The target is OX-2 membrane glycoprotein-like, a protein from the salmon family (Salmonidae), and the binder is a 94-residue minibinder.

Target sequence: MVRVKSYLTLLLLFLPEGLSQLVRTQQVVTATLGEDAHFSCRLMKPKNVLQVTWQKVTPGATENVATYNKRFGPVVNPPFQRKVEFEDEGLQNYSIVIRGVSRGDESCYKCLFNAYPEGAISGRTCLQINGKI

Starting binder sequence: SEEDEEIAEEIAEVLEELEELVEKHLEEAKKEGDEEAADALEELLEQVQKLKEEIAEGASMSQIKLGLQQIVDTIAAFPEEERQEMQEVLAEVL

A model of the two together, with the target as the first chain:
Amino acid sequence: MVRVKSYLTLLLLFLPEGLSQLVRTQQVVTATLGEDAHFSCRLMKPKNVLQVTWQKVTPGATENVATYNKRFGPVVNPPFQRKVEFEDEGLQNYSIVIRGVSRGDESCYKCLFNAYPEGAISGRTCLQINGKI
Amino acid sequence: SEEDEEIAEEIAEVLEELEELVEKHLEEAKKEGDEEAADALEELLEQVQKLKEEIAEGASMSQIKLGLQQIVDTIAAFPEEERQEMQEVLAEVL
Repeated sequence: MVRVKSYLTLLLLFLPEGLSQLVRTQQVVTATLGEDAHFSCRLMKPKNVLQVTWQKVTPGATENVATYNKRFGPVVNPPFQRKVEFEDEGLQNYSIVIRGVSRGDESCYKCLFNAYPEGAISGRTCLQINGKI
Repeated sequence: SEEDEEIAEEIAEVLEELEELVEKHLEEAKKEGDEEAADALEELLEQVQKLKEEIAEGASMSQIKLGLQQIVDTIAAFPEEERQEMQEVLAEVL
């Protein structure tokens, strides 16, 4: 039903994902095994952001990877401390690096802006690993 | 450090305020028979109480930061009115 893309369907593509249109991120990051993978996330409009979090999304689970807030600055969660580094930090823009990617890193990642009064505003980036065995 | 202890006490005071607010909303959800809201609020209450206890037991600043970031993210999933009230309380330490 390719021709079912009506005006309403196009409108739903913009409206249901309207909150995600506020967040600019790569949809896919491609990296070779053992190389670094860079993730960036930017809020396109100024908001009062209390906290920004990168999360790893796996089937049935979501793990916090790294968090930034004004009071404490950047914090990498313990399971990721040897793996993840900050590249750019801020409440409107938050970038991380996964160092030396392995197959276990292949997942989708969500950046979550906890904004007041709007609530959660998020974007999603999936890591695809090409490569060496 | 003396600064870490002052920060930890500030967070503990805010967690007291947050706990009271969560308990109020939990009571309201129970009176209305809203089991989903009550379950979510009980889970949040447990996170708040756990962090308060960890602070009282001398948790490191690293442990406190991790507990607080989890509470902030849990609150983000709540309905707008409750979420905004809780976020206003937390803003004192963020």

Every structure and every effect described here was computed by a model, not measured in an assay, so whether any of these designs really binds is unknown.

## Round 1: Q69F and E92Q

Gln69 sat on the binder's third helix, where its backbone hydrogen-bonded to the target's Gln51 and its side chain lay against Gln51 and Thr67. Glu92, on the fourth helix, only brushed the target's Arg71. This round put phenylalanine at 69 and glutamine at 92.

The predicted effect was positive, and large. Both replacements went into the working design. Phe69 kept the backbone hydrogen bond and now lay against Thr67, Asn69, Phe72 and Val75 of the target, while Gln92 still just grazed Arg71. A likely reason is that a large aromatic side chain suits the nonpolar surface offered by Phe72 and Val75, though the two changes were not tested apart.

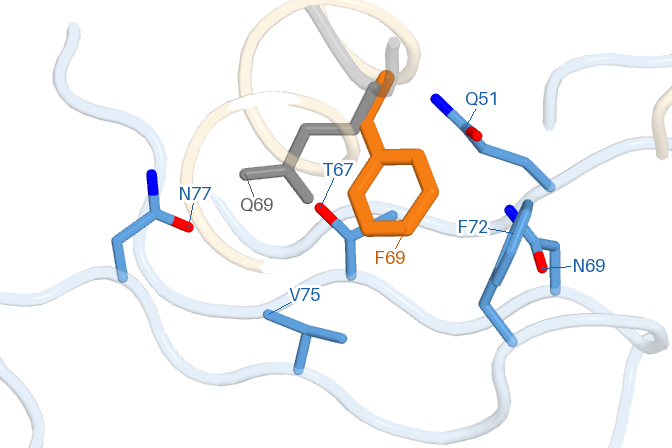
Q69F, with the old side chain in gray, the new one in orange and the target's residues, including Gln51, Thr67, Phe72 and Val75, in blue. These views use one predicted model apiece and draw its polar contacts as dashes; only those that persist from model to model count as bonds in the text.

## Round 2: L66H, F69I, Q92K and L94F

Four replacements came together. The binder's Leu66 rested on the target's Asn77 and Pro78, and Phe69 held the contacts it had just gained. Gln92 touched Arg71 lightly, and Leu94, at the chain's end, made slight contact with Leu50, Asn69 and Arg71.

This version was expected to be a much weaker binder, so the working design stayed as it was. His66 gained a hydrogen bond to Asn77, and Ile69 still reached Phe72 and Val75. Lys92 lost its touch on Arg71, perhaps because the two positive charges repel. Elsewhere, the binder's Ile7 lost Phe72 and its Gln70 lost a hydrogen bond to Asn64. The blame cannot be divided among the four, and the contacts alone do not account for so large a drop.

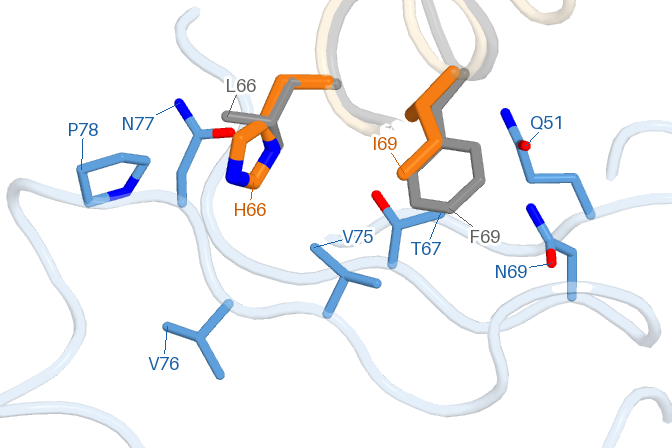
F69I and L66H, with target residues including Gln51, Thr67, Val75, Asn77 and Pro78.

## Round 3: L66M and F69L

The same two helix 3 positions changed again, this time as a pair. Leu66 still covered Asn77 and Pro78 on the target, and Phe69 spanned Thr67, Asn69, Phe72 and Val75.

The predicted effect was negative, and neither replacement was kept. Met66 held on to Pro78 but not Asn77. Leu69 kept its backbone hydrogen bond to Gln51 and most of its neighbors, yet no longer met Phe72, and the binder's Ile7 lost that residue too. Leucine is nonpolar but has no aromatic ring, which may make it a poorer partner for Phe72. Since Met66 arrived at the same time, that remains a guess.

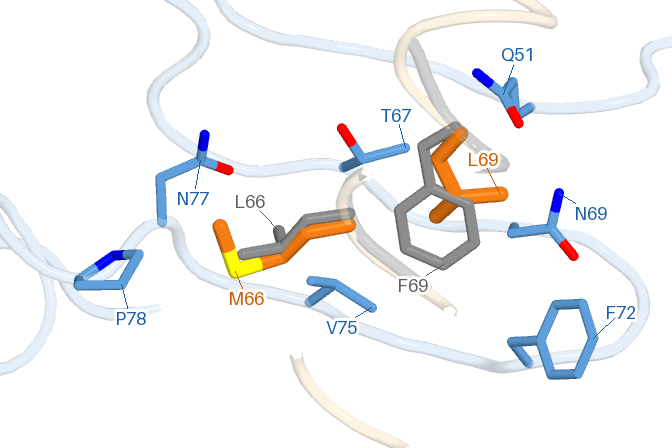
F69L and L66M, with target residues including Gln51, Phe72, Val75, Asn77 and Pro78.

## Round 4: R83G

Arg83, on the fourth helix, faced a loop of the target. Its side chain hydrogen-bonded to the backbone of Pro117 and lay against Gly119. Glycine took its place, alone.

The result was expected to be a weaker binder, and arginine stayed. Gly83 had no steady contact with the target. The simplest reading is that glycine, having no side chain, could replace neither the hydrogen bond nor the contact with Gly119.

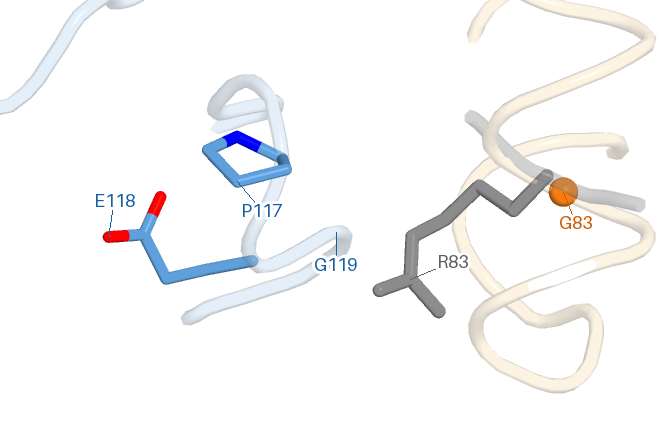
R83G, beside the target's Pro117, Glu118 and Gly119.

## Round 5: L94Q

Leu94 was the binder's last residue, in light contact with the target's Leu50, Asn69 and Arg71. Here it became glutamine, with nothing else altered.

The predicted effect was positive, and Gln94 joined the working design. The listed contacts did not change: the new side chain grazed the same three residues, so they do not explain the gain. One possibility is that a polar side chain is more at ease than leucine beside Asn69 and the charged Arg71.

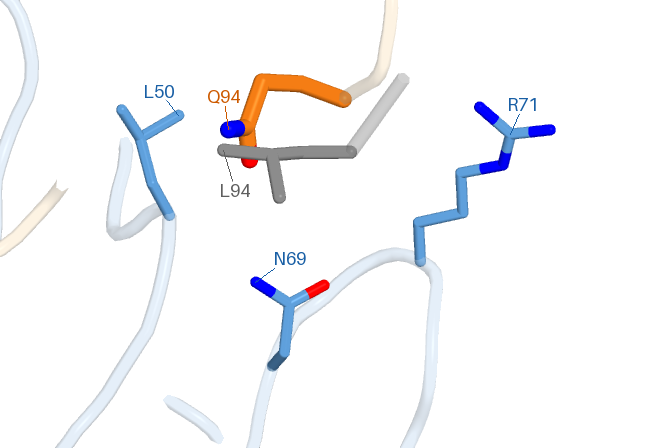
L94Q, near the target's Leu50, Asn69 and Arg71.

## Round 6: D73S

Asp73 sat in the middle of the third helix, facing the target's strands. Its side chain hydrogen-bonded to Gln51, Thr53 and Asn114 and also touched Leu112. Serine replaced it.

The variant was expected to be a weaker binder, and aspartate remained. Ser73 kept the hydrogen bonds to Gln51 and Asn114 but lost Thr53 and Leu112. Small shifts followed nearby, some adding contacts and some removing them, including the loss of a backbone hydrogen bond from the binder's Val72 to Asn114. Serine is polar but shorter than aspartate, so it probably could not reach all the same partners.

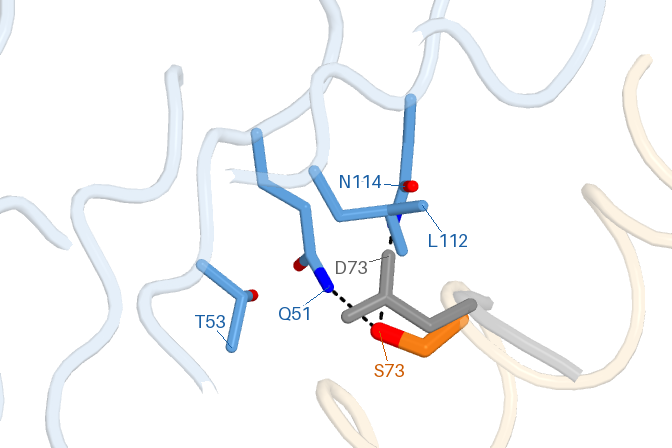
D73S, with the target's Gln51, Thr53, Leu112 and Asn114.

## Round 7: E80A

Glu80 lay on the fourth helix with no steady contact to the target. Alanine was tried in its place.

No real change was predicted, and the working design kept its glutamate. Ala80 had no steady contact either. Removing a charge that does not meet the target would be expected to matter little at the interface, and the prediction agrees.

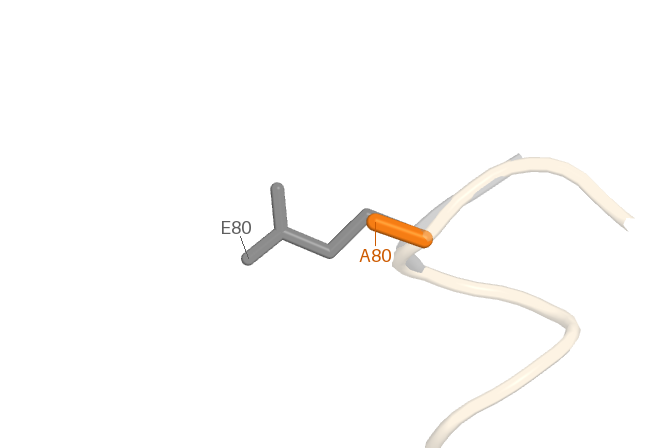
E80A, at a position with no target residue close enough to be drawn.

## Round 8: D73V

Position 73 came up again, with aspartate still hydrogen-bonded to the target's Gln51, Thr53 and Asn114 and touching Leu112. This time the replacement was valine, which is similar in size but nonpolar.

The predicted effect was strongly negative, and Asp73 stayed. The model did not settle on a trustworthy arrangement of this complex, so there are no new contacts to read. The likely problem is that valine's side chain cannot form hydrogen bonds, which would leave the polar groups of Gln51, Thr53 and Asn114 without their partner.

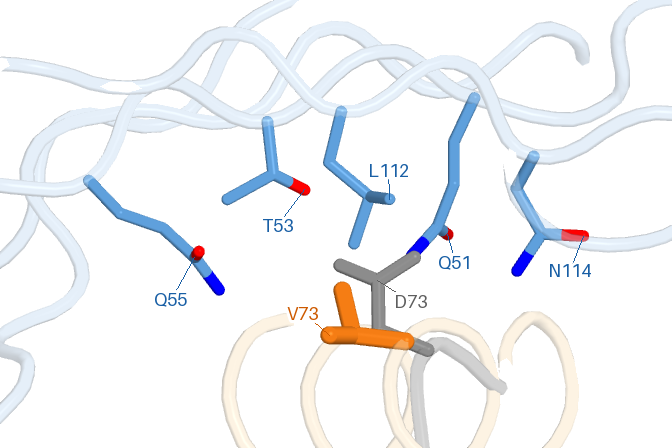
D73V, laid onto the earlier design's pose, with target residues including Gln51, Thr53, Leu112 and Asn114.

## Round 9: F69Y and A76Q

Phe69 now lay against Gln51, Thr67, Asn69, Phe72 and Val75 of the target. One turn or so further along the modelled helix region, Ala76 touched Gly119 and Ala120 and shared a backbone-to-backbone hydrogen bond with Ala120. Tyrosine went in at 69 and glutamine at 76.

This pair was expected to make a much weaker binder, and neither replacement was carried forward. Tyr69 gained side-chain hydrogen bonds to the backbone of Phe72 and Gly73. Gln76 met Asn114 and Ala120, but the backbone hydrogen bond to Ala120 was gone, and the binder's Asp73 no longer touched Leu112. Glutamine may simply be too big for the place alanine occupied, though this round alone cannot separate it from the tyrosine.

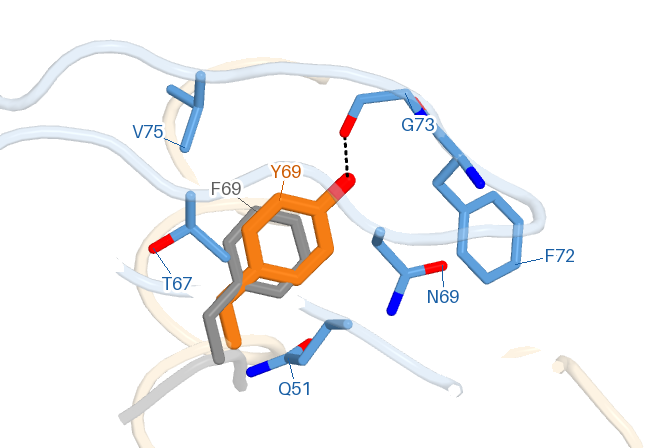
F69Y, with target residues including Gln51, Thr67, Phe72, Gly73 and Val75.

## Round 10: F69Y

The tyrosine was then tried by itself, with Ala76 left in place. Phe69 had the same contacts as before, from Gln51 across to Val75.

The predicted effect was negative, though not as severe as for the pair, and phenylalanine stayed. Tyr69 again hydrogen-bonded to the backbone of Phe72 and Gly73, but it lost its side-chain contact with Gln51, and the binder's Glu88 lost a hydrogen bond to Tyr116. The extra hydrogen bonds evidently did not pay for themselves in the model, perhaps because the added hydroxyl is polar in a largely nonpolar spot. The comparison also suggests that Gln76 added a cost of its own in the previous round.

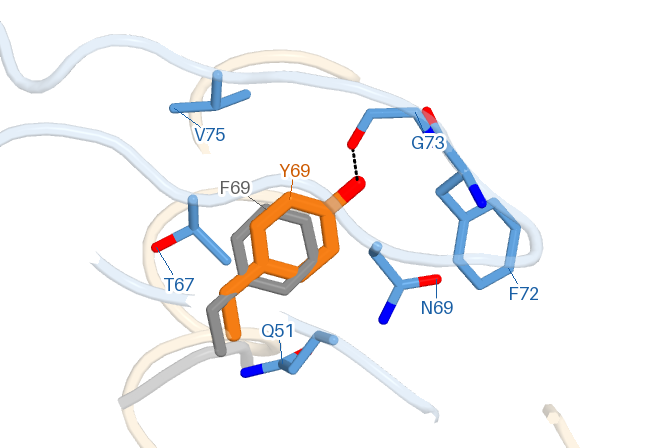
F69Y on its own, with target residues including Gln51, Thr67, Phe72, Gly73 and Val75.

## Round 11: K65E

Lys65, near the start of the contacting stretch of helix 3, rested against the target's Phe72. Glutamate replaced it, turning a positive charge into a negative one.

The variant was expected to be a much weaker binder, and lysine was retained. Glu65 still lay against Phe72, while the binder's Gln70 lost its hydrogen bond to Asn64. Contacts alone say little about the size of the drop. Charge is the plausible cause, since an aromatic ring generally accommodates a positive charge better than a negative one.

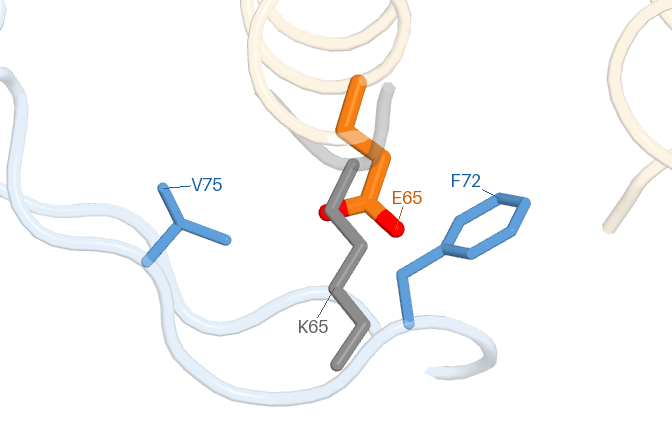
K65E, with the target's Phe72 and Val75.

## Round 12: D73N, A76G, E80A and A91L

Four positions changed at once. Asp73 and Ala76 had the contacts already described, with Gln51, Thr53, Leu112 and Asn114 for the first and Gly119 and Ala120 for the second. Glu80 and Ala91, both on the fourth helix, had no steady contact with the target.

The predicted effect was positive, and all four entered the working design. Asn73 reproduced every contact of the aspartate. Gly76 kept its backbone hydrogen bond to Ala120 but gave up the side-chain contacts, and Ala80 remained clear of the target. Leu91 now lay against Leu50 and Tyr116, a new nonpolar contact that may explain part of the gain. E80A had made no difference alone, but the other three were never separated.

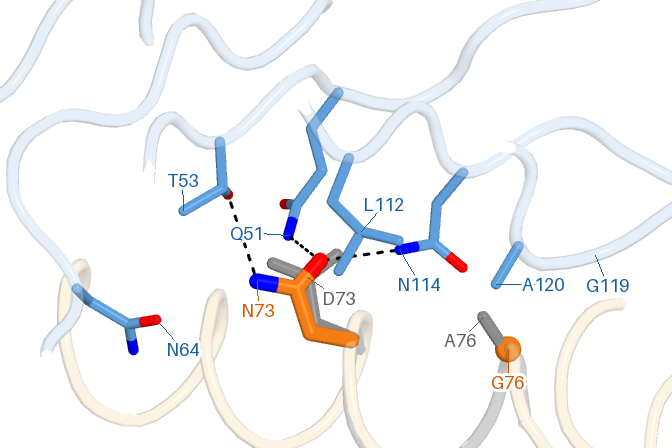
D73N and A76G, with target residues including Gln51, Thr53, Asn114, Gly119 and Ala120.

## Round 13: I11T, S62R, L66N and R83F

Before this round, the binder's Ile11 and Ser62 only skimmed the target, at Phe72 and Val75 respectively. Leu66 covered Val75, Asn77 and Pro78, and Arg83 hydrogen-bonded to the backbone of Pro117 and Glu118 while resting on Glu118 and Gly119.

The combination was expected to be a much weaker binder, and none of it was kept. Thr11 lost its touch, Arg62 gained Pro78, and Asn66 made only faint contact where leucine had been firm. Phe83 spread over the loop from Ala115 to Gly119 but lost the hydrogen bonds. A polar asparagine facing Val75 and Pro78 is one likely fault, but the four cannot be told apart.

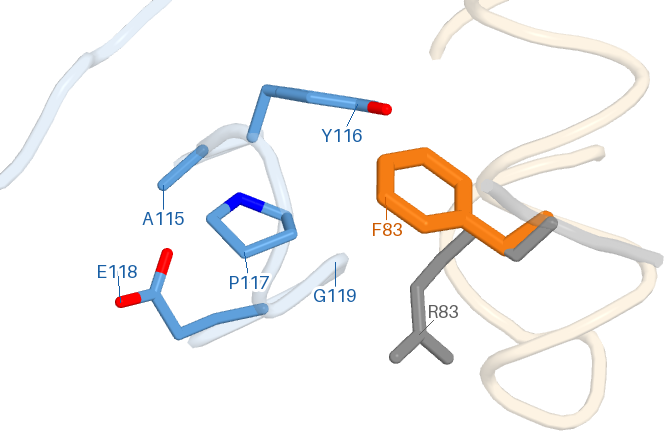
R83F, with the target's loop residues from Ala115 to Gly119.

## Round 14: F69H and Q94L

Phe69 still touched Gln51, Thr67, Asn69, Phe72 and Val75. Gln94 now rested on Leu50 and hydrogen-bonded to Asn69 of the target. Histidine and leucine replaced them.

The model saw no real difference, so the working design was left alone. His69 kept the backbone hydrogen bond to Gln51 and every neighbor except Phe72. Leu94 kept Leu50 but lost the hydrogen bond to Asn69. Histidine's ring is also aromatic, which may be why it was tolerated, but one replacement could equally have masked the effect of the other.

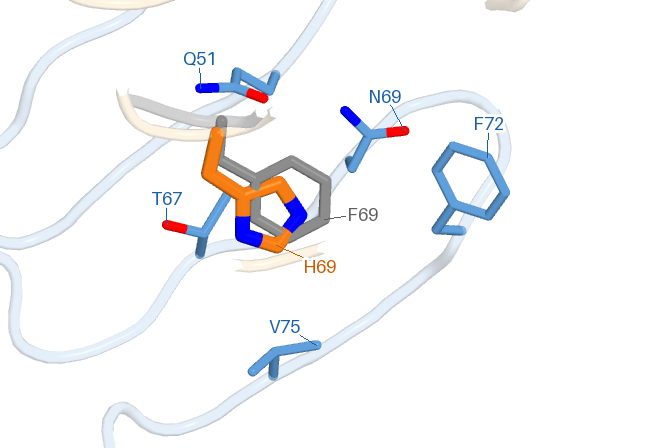
F69H, with the target's Gln51, Thr67, Asn69, Phe72 and Val75.

## Round 15: Q70S and Q84K

Gln70, on helix 3, hydrogen-bonded to the target's Asn64. Gln84, on helix 4, lay against Pro117. Serine and lysine took their places.

The predicted effect was neutral, and both glutamines stayed. Ser70 only skimmed Asn64, whereas Lys84 kept its contact with Pro117. Serine's shorter side chain probably explains the lost hydrogen bond, which seems to have counted for little unless Lys84 made up for it.

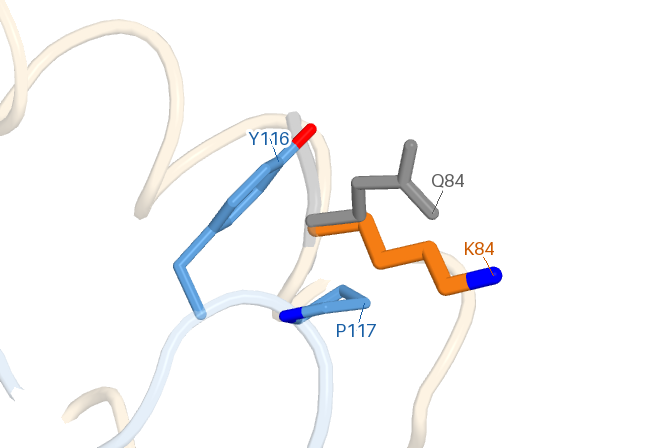
Q84K, with the target's Tyr116 and Pro117.

## Round 16: Q70N

Gln70 was changed again, now alone and to asparagine, its slightly shorter relative. The contact at stake was the same hydrogen bond to the target's Asn64.

It was expected to bind about as well as before, and the working design did not change. Asn70 kept the hydrogen bond. Both side chains carry the same polar amide group, which fits the lack of any effect.

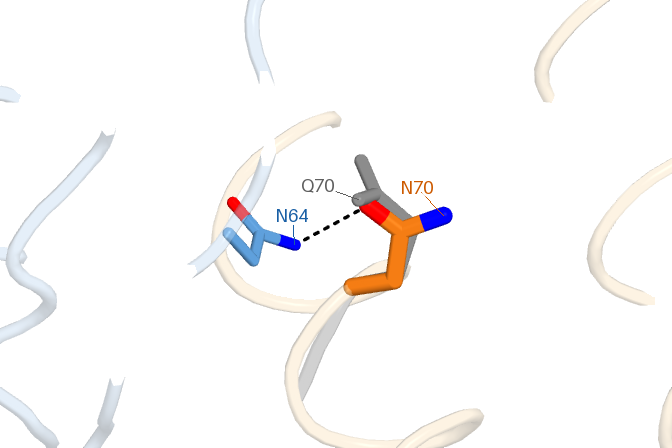
Q70N, beside the target's Asn64.

## Round 17: E27K

Glu27 sat on the first helix, with no steady contact to the target. Lysine reversed its charge.

Predicted binding was essentially unchanged, and glutamate remained. Lys27 made no steady contact either. With the target out of reach, even a reversed charge probably had little to act on.

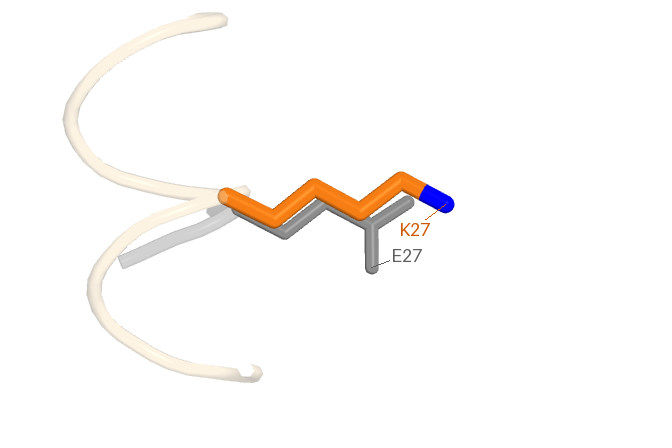
E27K, at a position with no target residue close enough to be drawn.

## Round 18: V93I

Val93, near the end of helix 4, made a hydrogen bond to Arg71 of the target through its backbone. Isoleucine, slightly larger and equally nonpolar, replaced it.

The model called this one even, and valine stayed. Ile93 kept the backbone hydrogen bond and added a contact with Phe72. That small nonpolar gain was apparently too minor to register.

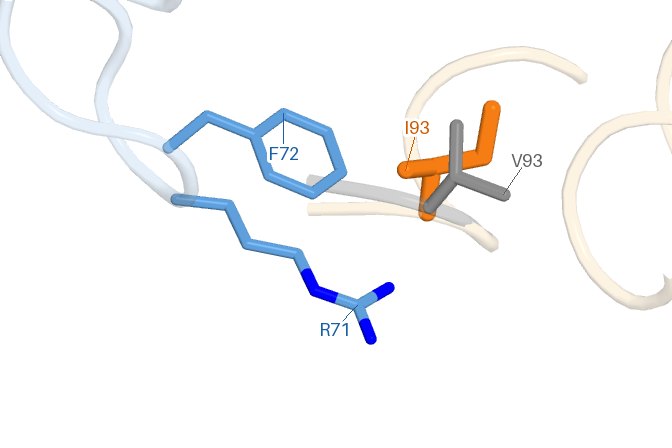
V93I, with the target's Arg71 and Phe72.

## The final design

The overall best was the working design as it stood after round 12, carrying Q69F, D73N, A76G, E80A, A91L, E92Q and L94Q. It was predicted to be a far stronger binder than the starting design.

Final binder sequence: SEEDEEIAEEIAEVLEELEELVEKHLEEAKKEGDEEAADALEELLEQVQKLKEEIAEGASMSQIKLGLFQIVNTIGAFPAEERQEMQEVLLQVQ

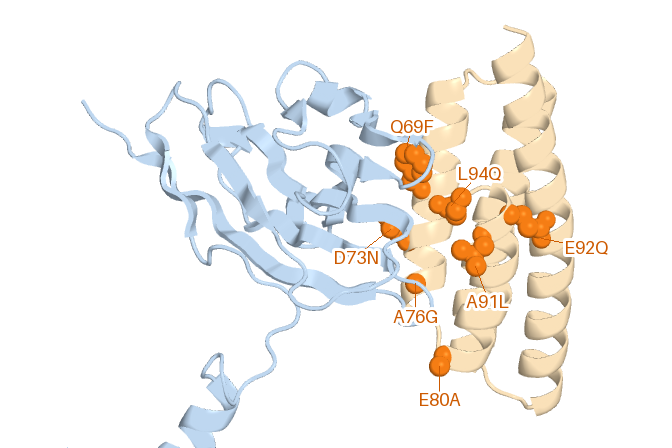
The whole final complex, with the target in pale blue, the binder in pale orange and the side chains that differ from the start shown as orange spheres.

## What this target wants from a binder

The predictions favor a third helix that lies across the target's strands with a nonpolar aromatic side chain at position 69, near Phe72 and Val75. Phenylalanine did best there. Tyrosine alone was worse, leucine and isoleucine appeared only in losing combinations, and histidine was neutral alongside a second change.

Position 73 needs a side chain that can hydrogen-bond to Gln51, Thr53 and Asn114. Aspartate and asparagine both reached all three, serine fell short, and valine was far worse. Position 65 favors lysine over glutamate. Position 66 probably wants leucine against Val75 and Pro78, though its replacements were always tested in company. Position 76 seems to call for something small, such as alanine or glycine.

On the fourth helix, Arg83 is worth keeping for its hydrogen bonds to the loop around Pro117. Leucine at 91 looks promising against Leu50 and Tyr116, but it was never tested alone. Glutamine at 94 was favored over leucine when tested alone, although the later return to leucine, paired with F69H, cost nothing visible.

Positions 70 and 93 tolerated close relatives, and 27 and 80, which do not meet the target, showed no effect. What the predictions warn against most clearly is a nonpolar side chain at 73, a negative charge at 65 and the loss of the arginine side chain at 83.